The surface this binder covers on the acyl carrier protein of Paenibacillus is mostly helical, with nonpolar side chains lying among charged and polar ones and a few loop residues completing the patch. The binder is an antibody Fv, made of a heavy chain (HC) and a light chain (LC) variable domain.

Target sequence: MELSKENIKQLISNVIEVTGEEGADTPLVIGDDVPLDTLGLDSMSFIRLILAIEQAFGIEFADEALMMENFETVNKIVEHVAKVTMVQPSP

Starting design: VH: QVQLVQSGAEVKKPGSSVKVSCKASGYTFTESYINWVRQAPGQGLEWMGEIDPENGKTYYNEKFKAKATITADKSTSTAYMELSSLRSEDTAVYYCARVSFSGEELDIYWGQGTTVTVSS VL: DIQMTQSPSSLSASVGDRVTITCRASQDILIFLNWYQQKPGKAPKLLIYYADDLSSGVPSRFSGSGSGTDFTFTISSLQPEDIATYFCQQDYIRPYTFGGGTKVEIK

The two are predicted to dock like this:
């Protein structure tokens, strides 16, 4: 999978249910610096997110990197995946 | 020992309601989600929804959102599922299941099931 | 919703045979695929999670493989106690959907 904010946001939306406006096909909007726990990320969904990221990018995070603060926002997640993959994220 | 003990079998008339209980023991109730799954006679399994017992947040399969209400009582370590406006097609075995993680290892433990029969 | 297509719906095999069951997801579920065993009148029992990880206490003759959309469950040498119905389930995206099941019988 290409490392981009859009792809990271898709993985997040698959793991947590973000409440949106009813009716229209409104795109899911996750702010780049919005704390994910305010969107419903909890300890169980955090584990699911970690596994989804590892599978999607073919990586394995070190145990000491598995802290919720390292995955607090989209920007932090992109930063940590880029560090592990040695790949510059797409805008 | 993890245990999920469900309430006993129910025979109900169409139009009535039923509340199935799922009493948890052997672990910290608020640290694991409780899932509800149904199985109609001779049929496969259908996921109905789940609850986070810590804060009461629920997620429903849209198919069952108007039929089922899932709740949890932290003080008794008991999850509940209430089915309303029962019809004959609601006849099934209803399971609760504990979904938990130990690190990244997944464990899923099932209750014994509660048979609900809806007949005139 | 993600549809899980499981095949075959039933099979008969002899003790000692290799048994293979397949499960196909209607969209990418990465590795988030569970396999359950259900004996008549009993609750399902988790055998395999994350497509290929054996649950605690499950005999090593059970195995799983696959990722993405195509998954395989294998019993390397069928035993009499393995007579059951087997289900796959994706638990990636809600609602967490099950395959239709495979009833395994002894010839």
């Amino acid at each position: 999978m290409e490392l981009s904010k859009e792809n990271i946001k898709q993985l997040i939306s698959n793991v947590i249910e973000v409440t949106g406006e009813e009716g229209a096909d409104t795109p899911l909007v996750i702010g780049d610096d919005v704390p994910l726990d305010t969107l419903g990320l909890d300890s169980m969904s955090f584990i699911r997110l970690i596994l989804a990221i590892e599978q999607a990018f073919g990586i394995e995070f070190a145990d000491e990197a598995l802290m919720m603060e390292n995955f607090e926002t989209v920007n932090k997640i992109v930063e940590h995946v880029a560090k592990v993959t040695m790949v510059q994220p797409s805008p | 020992q993890v245990q999920l003990v469900q309430s006993g079998a129910e025979v109900k008339k169409p139009g009535s309601s039923v509340k199935v209980s799922c009493k948890a023991s052997g672990y910290t109730f608020t640290e694991s989600y409780i899932n509800w799954v149904r199985q109609a006679p001779g049929q496969g399994l259908e996921w109905m929804g789940e609850i986070d017992p810590e804060n009461g947040k629920t997620y429903y399969n849209e198919k069952f959102k108007a039929k089922a209400t899932i709740t949890a009582d932290k003080s008794t370590s008991t999850a509940y599922m209430e089915l309303s406006s029962l019809r004959s097609e609601d006849t099934a075995v209803y399971y609760c299941a504990r979904v938990s993680f130990s690190g990244e290892e997944l464990d899923i433990y099932w209750g014994q099931g509660t048979t609900v029969t809806v007949s005139s | 919703d993600i549809q899980m297509t499981q095949s075959p719906s039933s099979l008969s095999a002899s003790v000692g045979d290799r048994v293979t069951i397949t499960c196909r997801a209607s969209q990418d579920i990465l590795i988030f695929l569970n396999w359950y065993q259900q004996k008549p009148g009993k609750a399902p029992k988790l055998l395999i999670y994350y497509a290929d990880d054996l649950s605690s206490g499950v005999p090593s003759r059970f195995s799983g493989s696959g990722s993405g959309t195509d998954f395989t469950f294998t019993i390397s040498s069928l035993q009499p106690e393995d007579i059951a119905t087997y289900f796959c389930q994706q638990d990636y995206i809600r609602p967490y959907t099950f395959g239709g099941g495979t009833k395994v019988e002894i010839k």

Numbering runs sequentially along each chain and follows no antibody scheme. Binder residues carry HC or LC, and all others belong to the target. Every structure and every gain or loss in binding is computed, and none has been checked by experiment. Each step makes one or more swaps in the current lead, the best design so far, which at first is the starting design.

Does LC Y50→G + LC D91→S confer improved recognition of the target? No, predicted recognition worsens sharply. In the lead, LC Y50 in CDR-L2 rests against L51, and LC D91 in CDR-L3 hydrogen-bonds to R48 through its backbone. The variant cannot be placed reliably on the target, so its contacts are unknown. Losing a ring over a leucine and losing a negative charge near an arginine could both be costly.

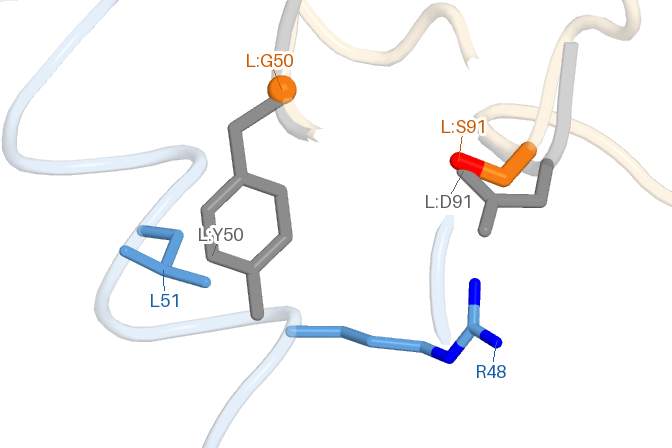
LC Y50→G + LC D91→S laid onto the earlier design's pose, with old side chains in gray, new ones in orange and target residues R48 and L51 in blue. Only one of the repeated predictions is pictured each time, with dashes for its possible hydrogen bonds; the description keeps to bonds found in a majority of the models.

Does the HC F101→W + LC F32→Y variant still hold onto the target as well as before? No, it is predicted to hold on far less well. HC F101 in CDR-H3 lies against M44 and I47, while LC F32 in CDR-L1 covers L51 and A52. Both swaps add bulk and a polar group at nonpolar contacts, which may spoil the fit, but no dependable pose emerges to show it.

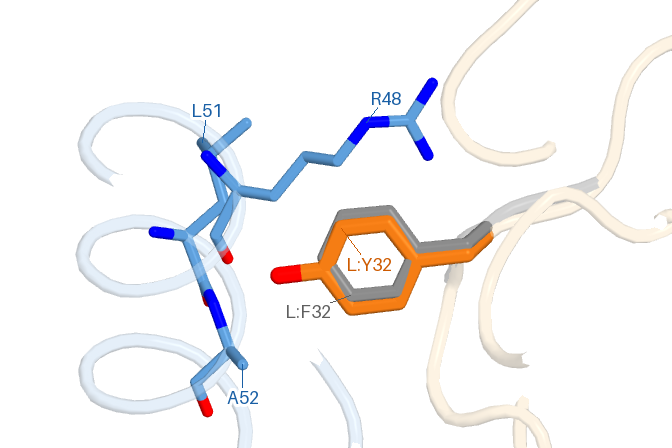
LC F32→Y laid onto the earlier design's pose, beside R48, L51 and A52.

True or false: HC Y33→V + HC V99→Y makes the antibody a weaker binder? False; predicted binding barely shifts, and the lead is unchanged. HC Y33 in CDR-H1 hydrogen-bonds to D42 and touches M44, and valine keeps only the M44 contact. In CDR-H3, HC V99 merely grazes M44 and R48, whereas tyrosine settles against M44. Elsewhere, LC Y96 gains a hydrogen bond to R48, but LC R94 brings a like charge close to that arginine. The gains and losses may cancel.

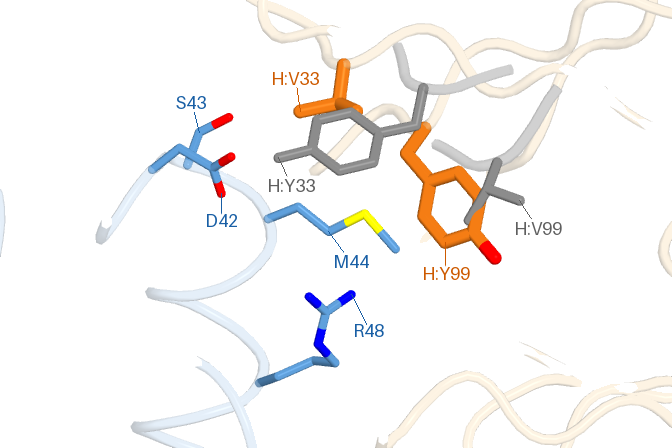
HC Y33→V + HC V99→Y with D42, S43, M44 and R48.

Rank LC D91→F + LC I93→V against the current lead: which binds more strongly? The lead does, by a wide predicted margin. In its CDR-L3, the backbone of LC D91 bonds to R48 and LC I93 leans on N14. The variant has no trustworthy pose. A bulky ring replacing an acid beside R48 is a plausible problem, though the shorter side chain at N14 may also contribute.

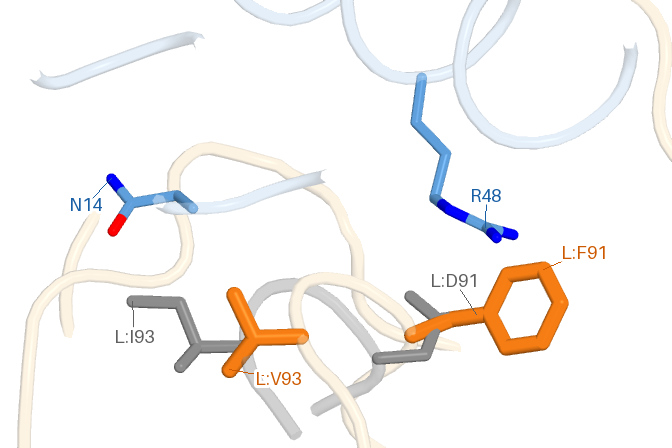
LC D91→F + LC I93→V near N14 and R48.

Would HC Y33→V alone bind the target better or worse than the current lead? Worse, the prediction says. Valine cannot supply the tyrosine's hydrogen bond to D42 and offers M44 less surface, and this time no clear binding position is found. Since the same swap is tolerated alongside HC V99→Y, that added tyrosine appears to compensate, perhaps by covering M44.

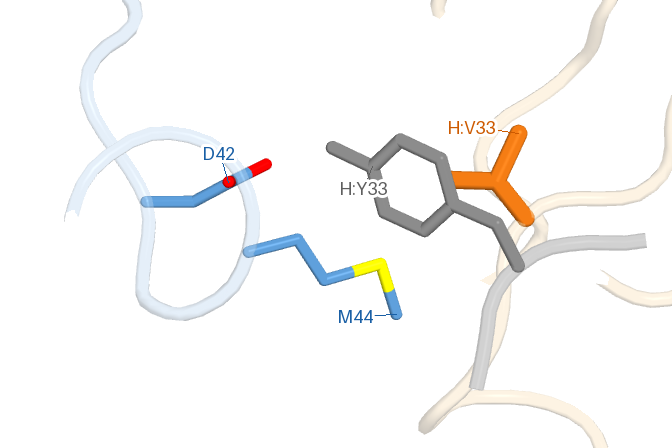
HC Y33→V beside D42 and M44.

Does HC Y33→I confer improved recognition of the target? No, modelled recognition worsens. Isoleucine is a little larger than valine and could suit M44, but it too lacks the tyrosine's reach and the hydroxyl that bonds to D42. The new contacts are uncertain, yet the result suggests that nonpolar character alone is not enough here.

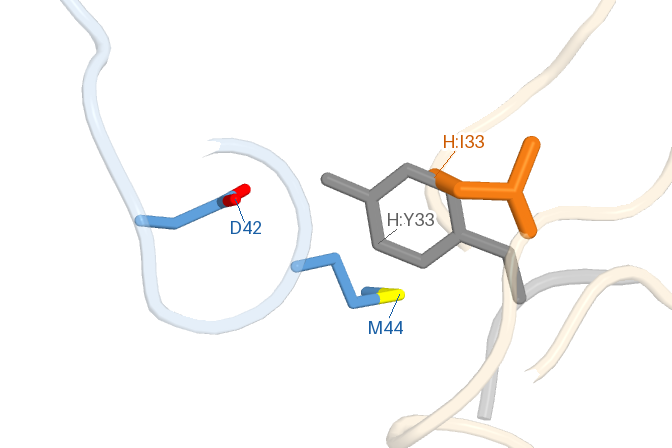
HC Y33→I beside D42 and M44.

Does the HC F101→L + LC D91→Y variant hold onto the target as well as the lead? No, its computed hold is much weaker. The swaps take away the ring on M44 and I47 and put a large neutral ring in place of the acid near R48. Without a reliable pose the two effects cannot be separated, although replacing LC D91 again coincides with a large loss.

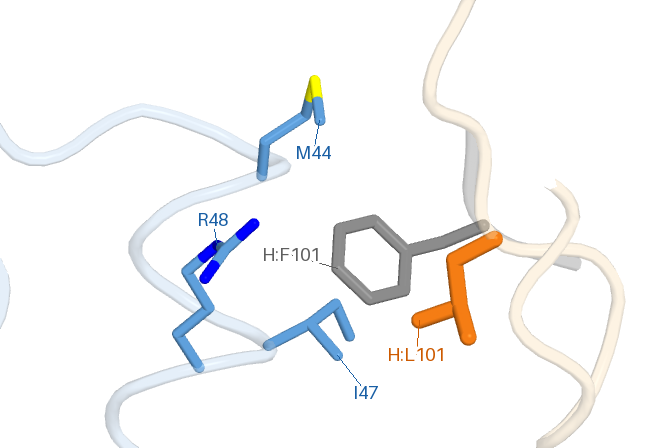
HC F101→L laid onto the earlier design's pose, with M44, I47 and R48.

True or false: HC Y33→F + HC F101→Y weakens binding? True, it is predicted to become weaker. This step removes the hydroxyl that bonds to D42 and adds one to the ring lying on M44 and I47. Either could be unfavorable, the first by costing an acid its partner and the second by putting a polar group on a greasy patch. The variant's placement is too uncertain to tell.

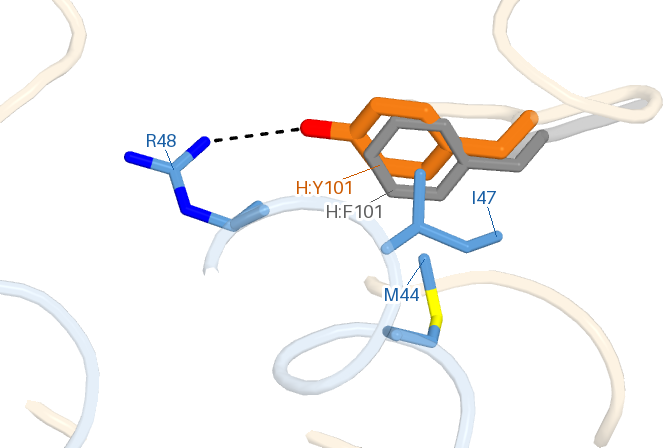
HC F101→Y with M44, I47 and R48.

Rank HC E104→R against the current lead: which binds more strongly? The variant is predicted to be far stronger, and it becomes the current lead. HC E104 in CDR-H3 touches L51 but holds its negative charge close to E54. Arginine keeps the L51 contact, forms salt bridges with E54 and D63, and hydrogen-bonds to the backbone of F61. LC Y96 also gains a hydrogen bond to R48. The improvement belongs to this single swap, most likely because it turns repulsion into attraction at an acidic part of the target.

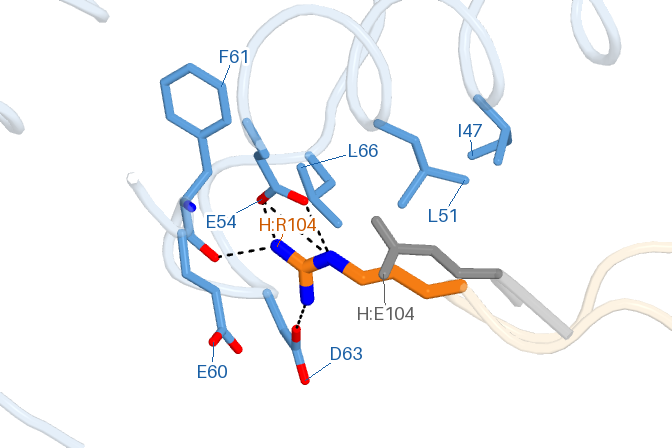
HC E104→R among target residues including L51, E54, F61 and D63.

Would HC Y33→N + LC I31→V bind better or worse than the current lead? It is expected to bind worse. Asparagine still touches M44 but, although polar, does not reproduce the hydrogen bond to D42, perhaps because it is too short. In CDR-L1, LC V31 meets Q55 as the isoleucine does. HC V99 also loses contact with M44, and new contacts from HC F101 to R48 and from LC R94 to the V15 backbone apparently fail to make up the difference.

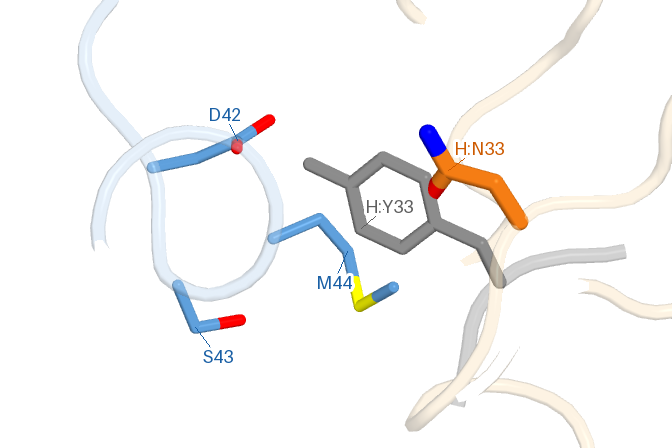
HC Y33→N with D42, S43 and M44.

Does HC S100→Y + HC F101→I confer improved recognition of the target? Yes, predicted recognition improves, and both CDR-H3 swaps are carried forward. HC S100 has no lasting contact, and tyrosine there only brushes M44. HC I101 keeps the phenylalanine's contacts with M44 and I47 and adds R48, while HC V99 leaves M44 and LC Y96 loses its bond to R48. The branched side chain may fit this helix better than a flat ring, but neither swap is tested alone.

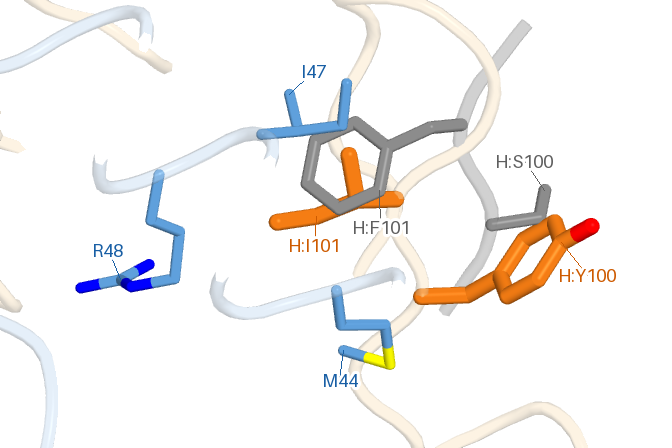
HC S100→Y + HC F101→I with M44, I47 and R48.

Does the HC I101→L + LC F32→Y variant still hold on as well as before? No, its predicted hold is far poorer. In the lead, HC I101 sits against M44, I47 and R48, and LC F32 against L51 and A52; the variant finds no convincing pose. Both pairs containing LC F32→Y fare very badly, suggesting that a hydroxyl is unwelcome on that nonpolar patch, though the change of shape at HC 101 may matter too.

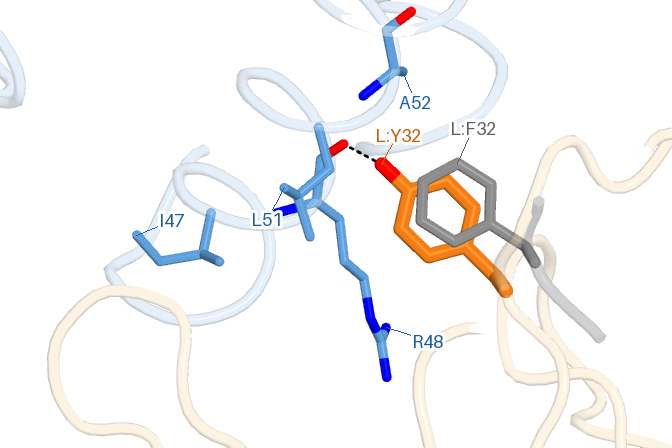
LC F32→Y with I47, R48, L51 and A52.

True or false: LC D91→S + LC Y92→G makes the antibody a weaker binder? True, modelled binding becomes much weaker. In the current lead, LC D91 makes a salt bridge with R48 as well as its backbone hydrogen bond, and serine retains only the latter. LC Y92 hydrogen-bonds to N14 and lies against it, whereas glycine gives up both for a backbone bond to R48. The binder also shifts, gaining some HC contacts but parting HC I101 from R48 and LC L30 from Q55. Backbone bonds seem a poor substitute for these CDR-L3 side chains.

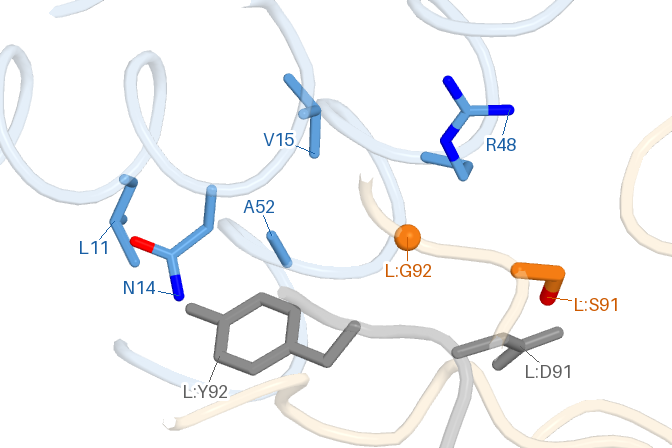
LC D91→S + LC Y92→G with target residues including N14, V15 and R48.

Rank HC D52→H + HC Y59→I against the current lead: which binds more strongly? The variant appears stronger in the prediction and takes over as the lead. In CDR-H2, HC D52 places one acid near another, D42, while histidine only skims that residue. HC I59 rests on E17 just as the tyrosine does, and LC F32 gains contact with R48. Relief of charge repulsion is a reasonable explanation, although the credit cannot be divided between the swaps.

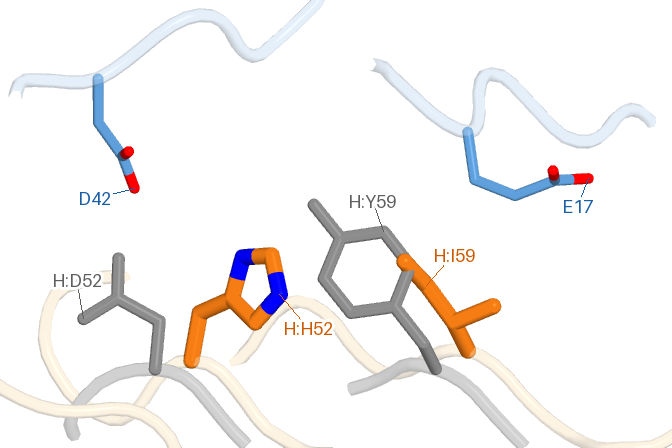
HC D52→H + HC Y59→I near E17 and D42.

Would HC H52→D + HC I101→L bind better or worse than the current lead? Its computed binding is worse. Aspartate restores the like charge beside D42, and leucine reaches M44 and I47 but misses the isoleucine's contact with R48. Either change could explain the decline, which a regained hydrogen bond from HC R104 to the F61 backbone does not prevent.

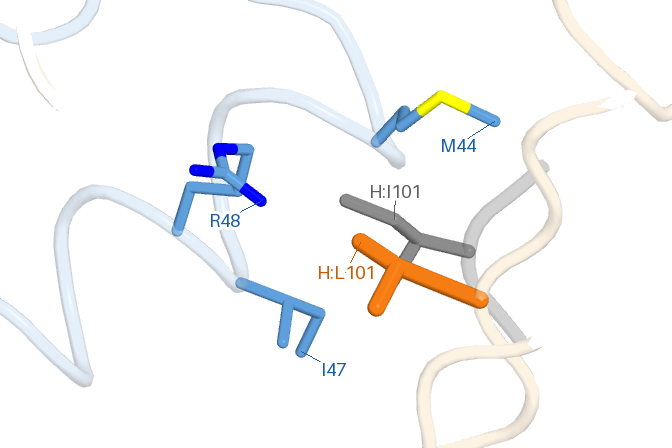
HC I101→L with M44, I47 and R48.

Does LC L30→Y + LC D91→Q confer improved recognition of the target? No, predicted recognition falls steeply. LC L30 in CDR-L1 touches A52 and Q55, and tyrosine trades A52 for L11. Glutamine keeps the backbone bond to R48 but, being neutral, loses the salt bridge. HC I101 also leaves R48 and LC R94 releases the V15 backbone, although HC R104 bonds to the F61 backbone. The missing charge is a likely cause, since every replacement tried at LC 91 lacks it, but each comes with a second swap.

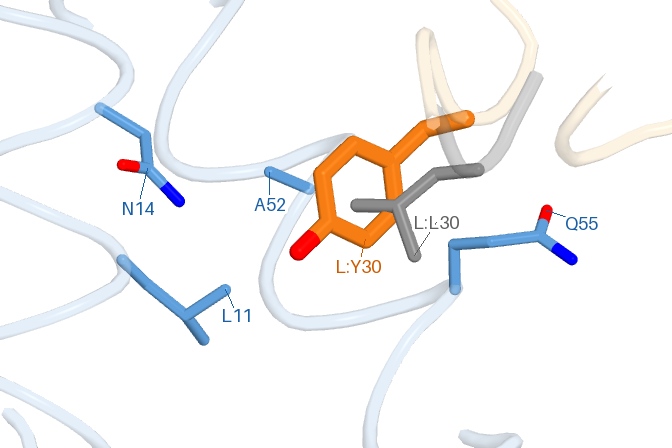
LC L30→Y with L11, N14, A52 and Q55.

Does the LC F32→L variant still hold onto the target as well as before? No, it is expected to hold on far less well. The phenylalanine spans R48, L51 and A52, whereas leucine misses A52 and the binder moves. The LC D91 salt bridge breaks, LC I31 leaves Q55 and HC I101 leaves R48, while HC V99 and HC R104 pick up other contacts. This lone swap suggests that the ring helps seat the surrounding interface, a job a smaller nonpolar side chain does not manage.

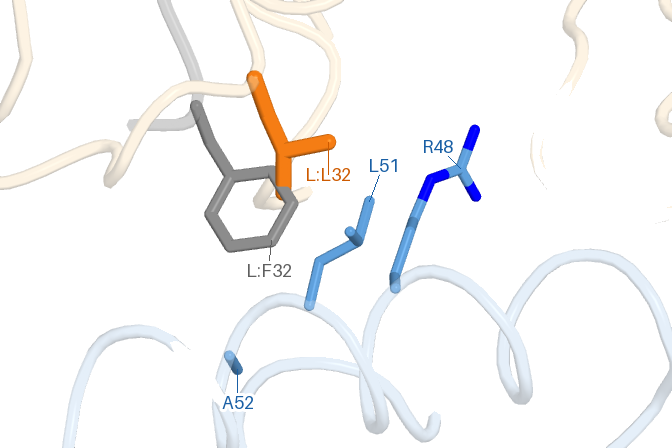
LC F32→L against R48, L51 and A52.

True or false: LC Y92→E weakens binding to the target? True, binding is predicted to weaken. Glutamate still hydrogen-bonds to N14 but lacks the tyrosine's close packing against it, and the hydrogen bond from LC R94 moves from the backbone of V15 to that of N14. The ring's surface therefore seems to count for something beyond the hydrogen bond, though the added charge may also play a part.

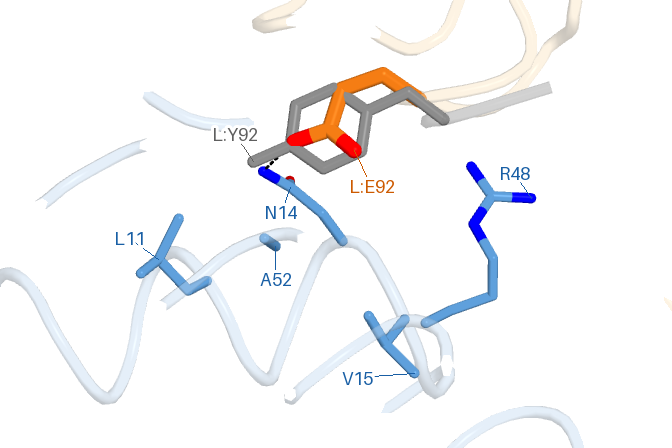
LC Y92→E with target residues including L11, N14 and V15.

The best design overall carries HC D52→H + HC Y59→I + HC S100→Y + HC F101→I + HC E104→R, with the LC unchanged. It is predicted to bind far better than the starting design, and its interface is modelled with confidence.

Final design: VH: QVQLVQSGAEVKKPGSSVKVSCKASGYTFTESYINWVRQAPGQGLEWMGEIHPENGKTIYNEKFKAKATITADKSTSTAYMELSSLRSEDTAVYYCARVYISGRELDIYWGQGTTVTVSS VL: DIQMTQSPSSLSASVGDRVTITCRASQDILIFLNWYQQKPGKAPKLLIYYADDLSSGVPSRFSGSGSGTDFTFTISSLQPEDIATYFCQQDYIRPYTFGGGTKVEIK

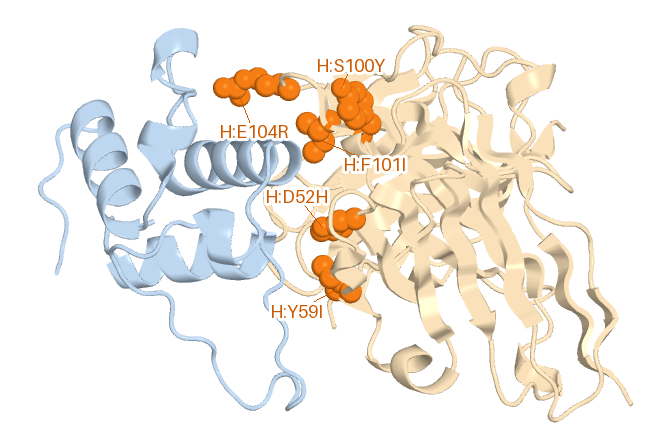
The whole final complex, with the target in pale blue, the binder in pale orange and the side chains that differ from the start as orange spheres.

The predictions favor a binder that covers the helical patch of M44, I47, L51 and A52 with well-fitted nonpolar side chains and complements the charges around it. On that patch they favor phenylalanine at LC 32 and isoleucine at HC 101, the latter introduced together with HC Y100. Among the charges, the clearest preference is for arginine at HC 104, facing E54. Paired swaps also point to aspartate at LC 91 for R48, and to histidine over aspartate at HC 52 near D42, accompanied by HC I59 on E17. Tyrosines at HC 33 and LC 92 supply both packing and a hydrogen bond, to D42 and N14 respectively. LC L30, LC I31 and LC Y50 complete the cover around L51 and Q55, though their individual importance is untested.

The predictions disfavor acids facing E54 or D42, and the loss of the acid beside R48. They also argue against trading the tyrosines at HC 33 and LC 92 for smaller side chains, and against either shrinking LC F32 or adding a hydroxyl to its ring.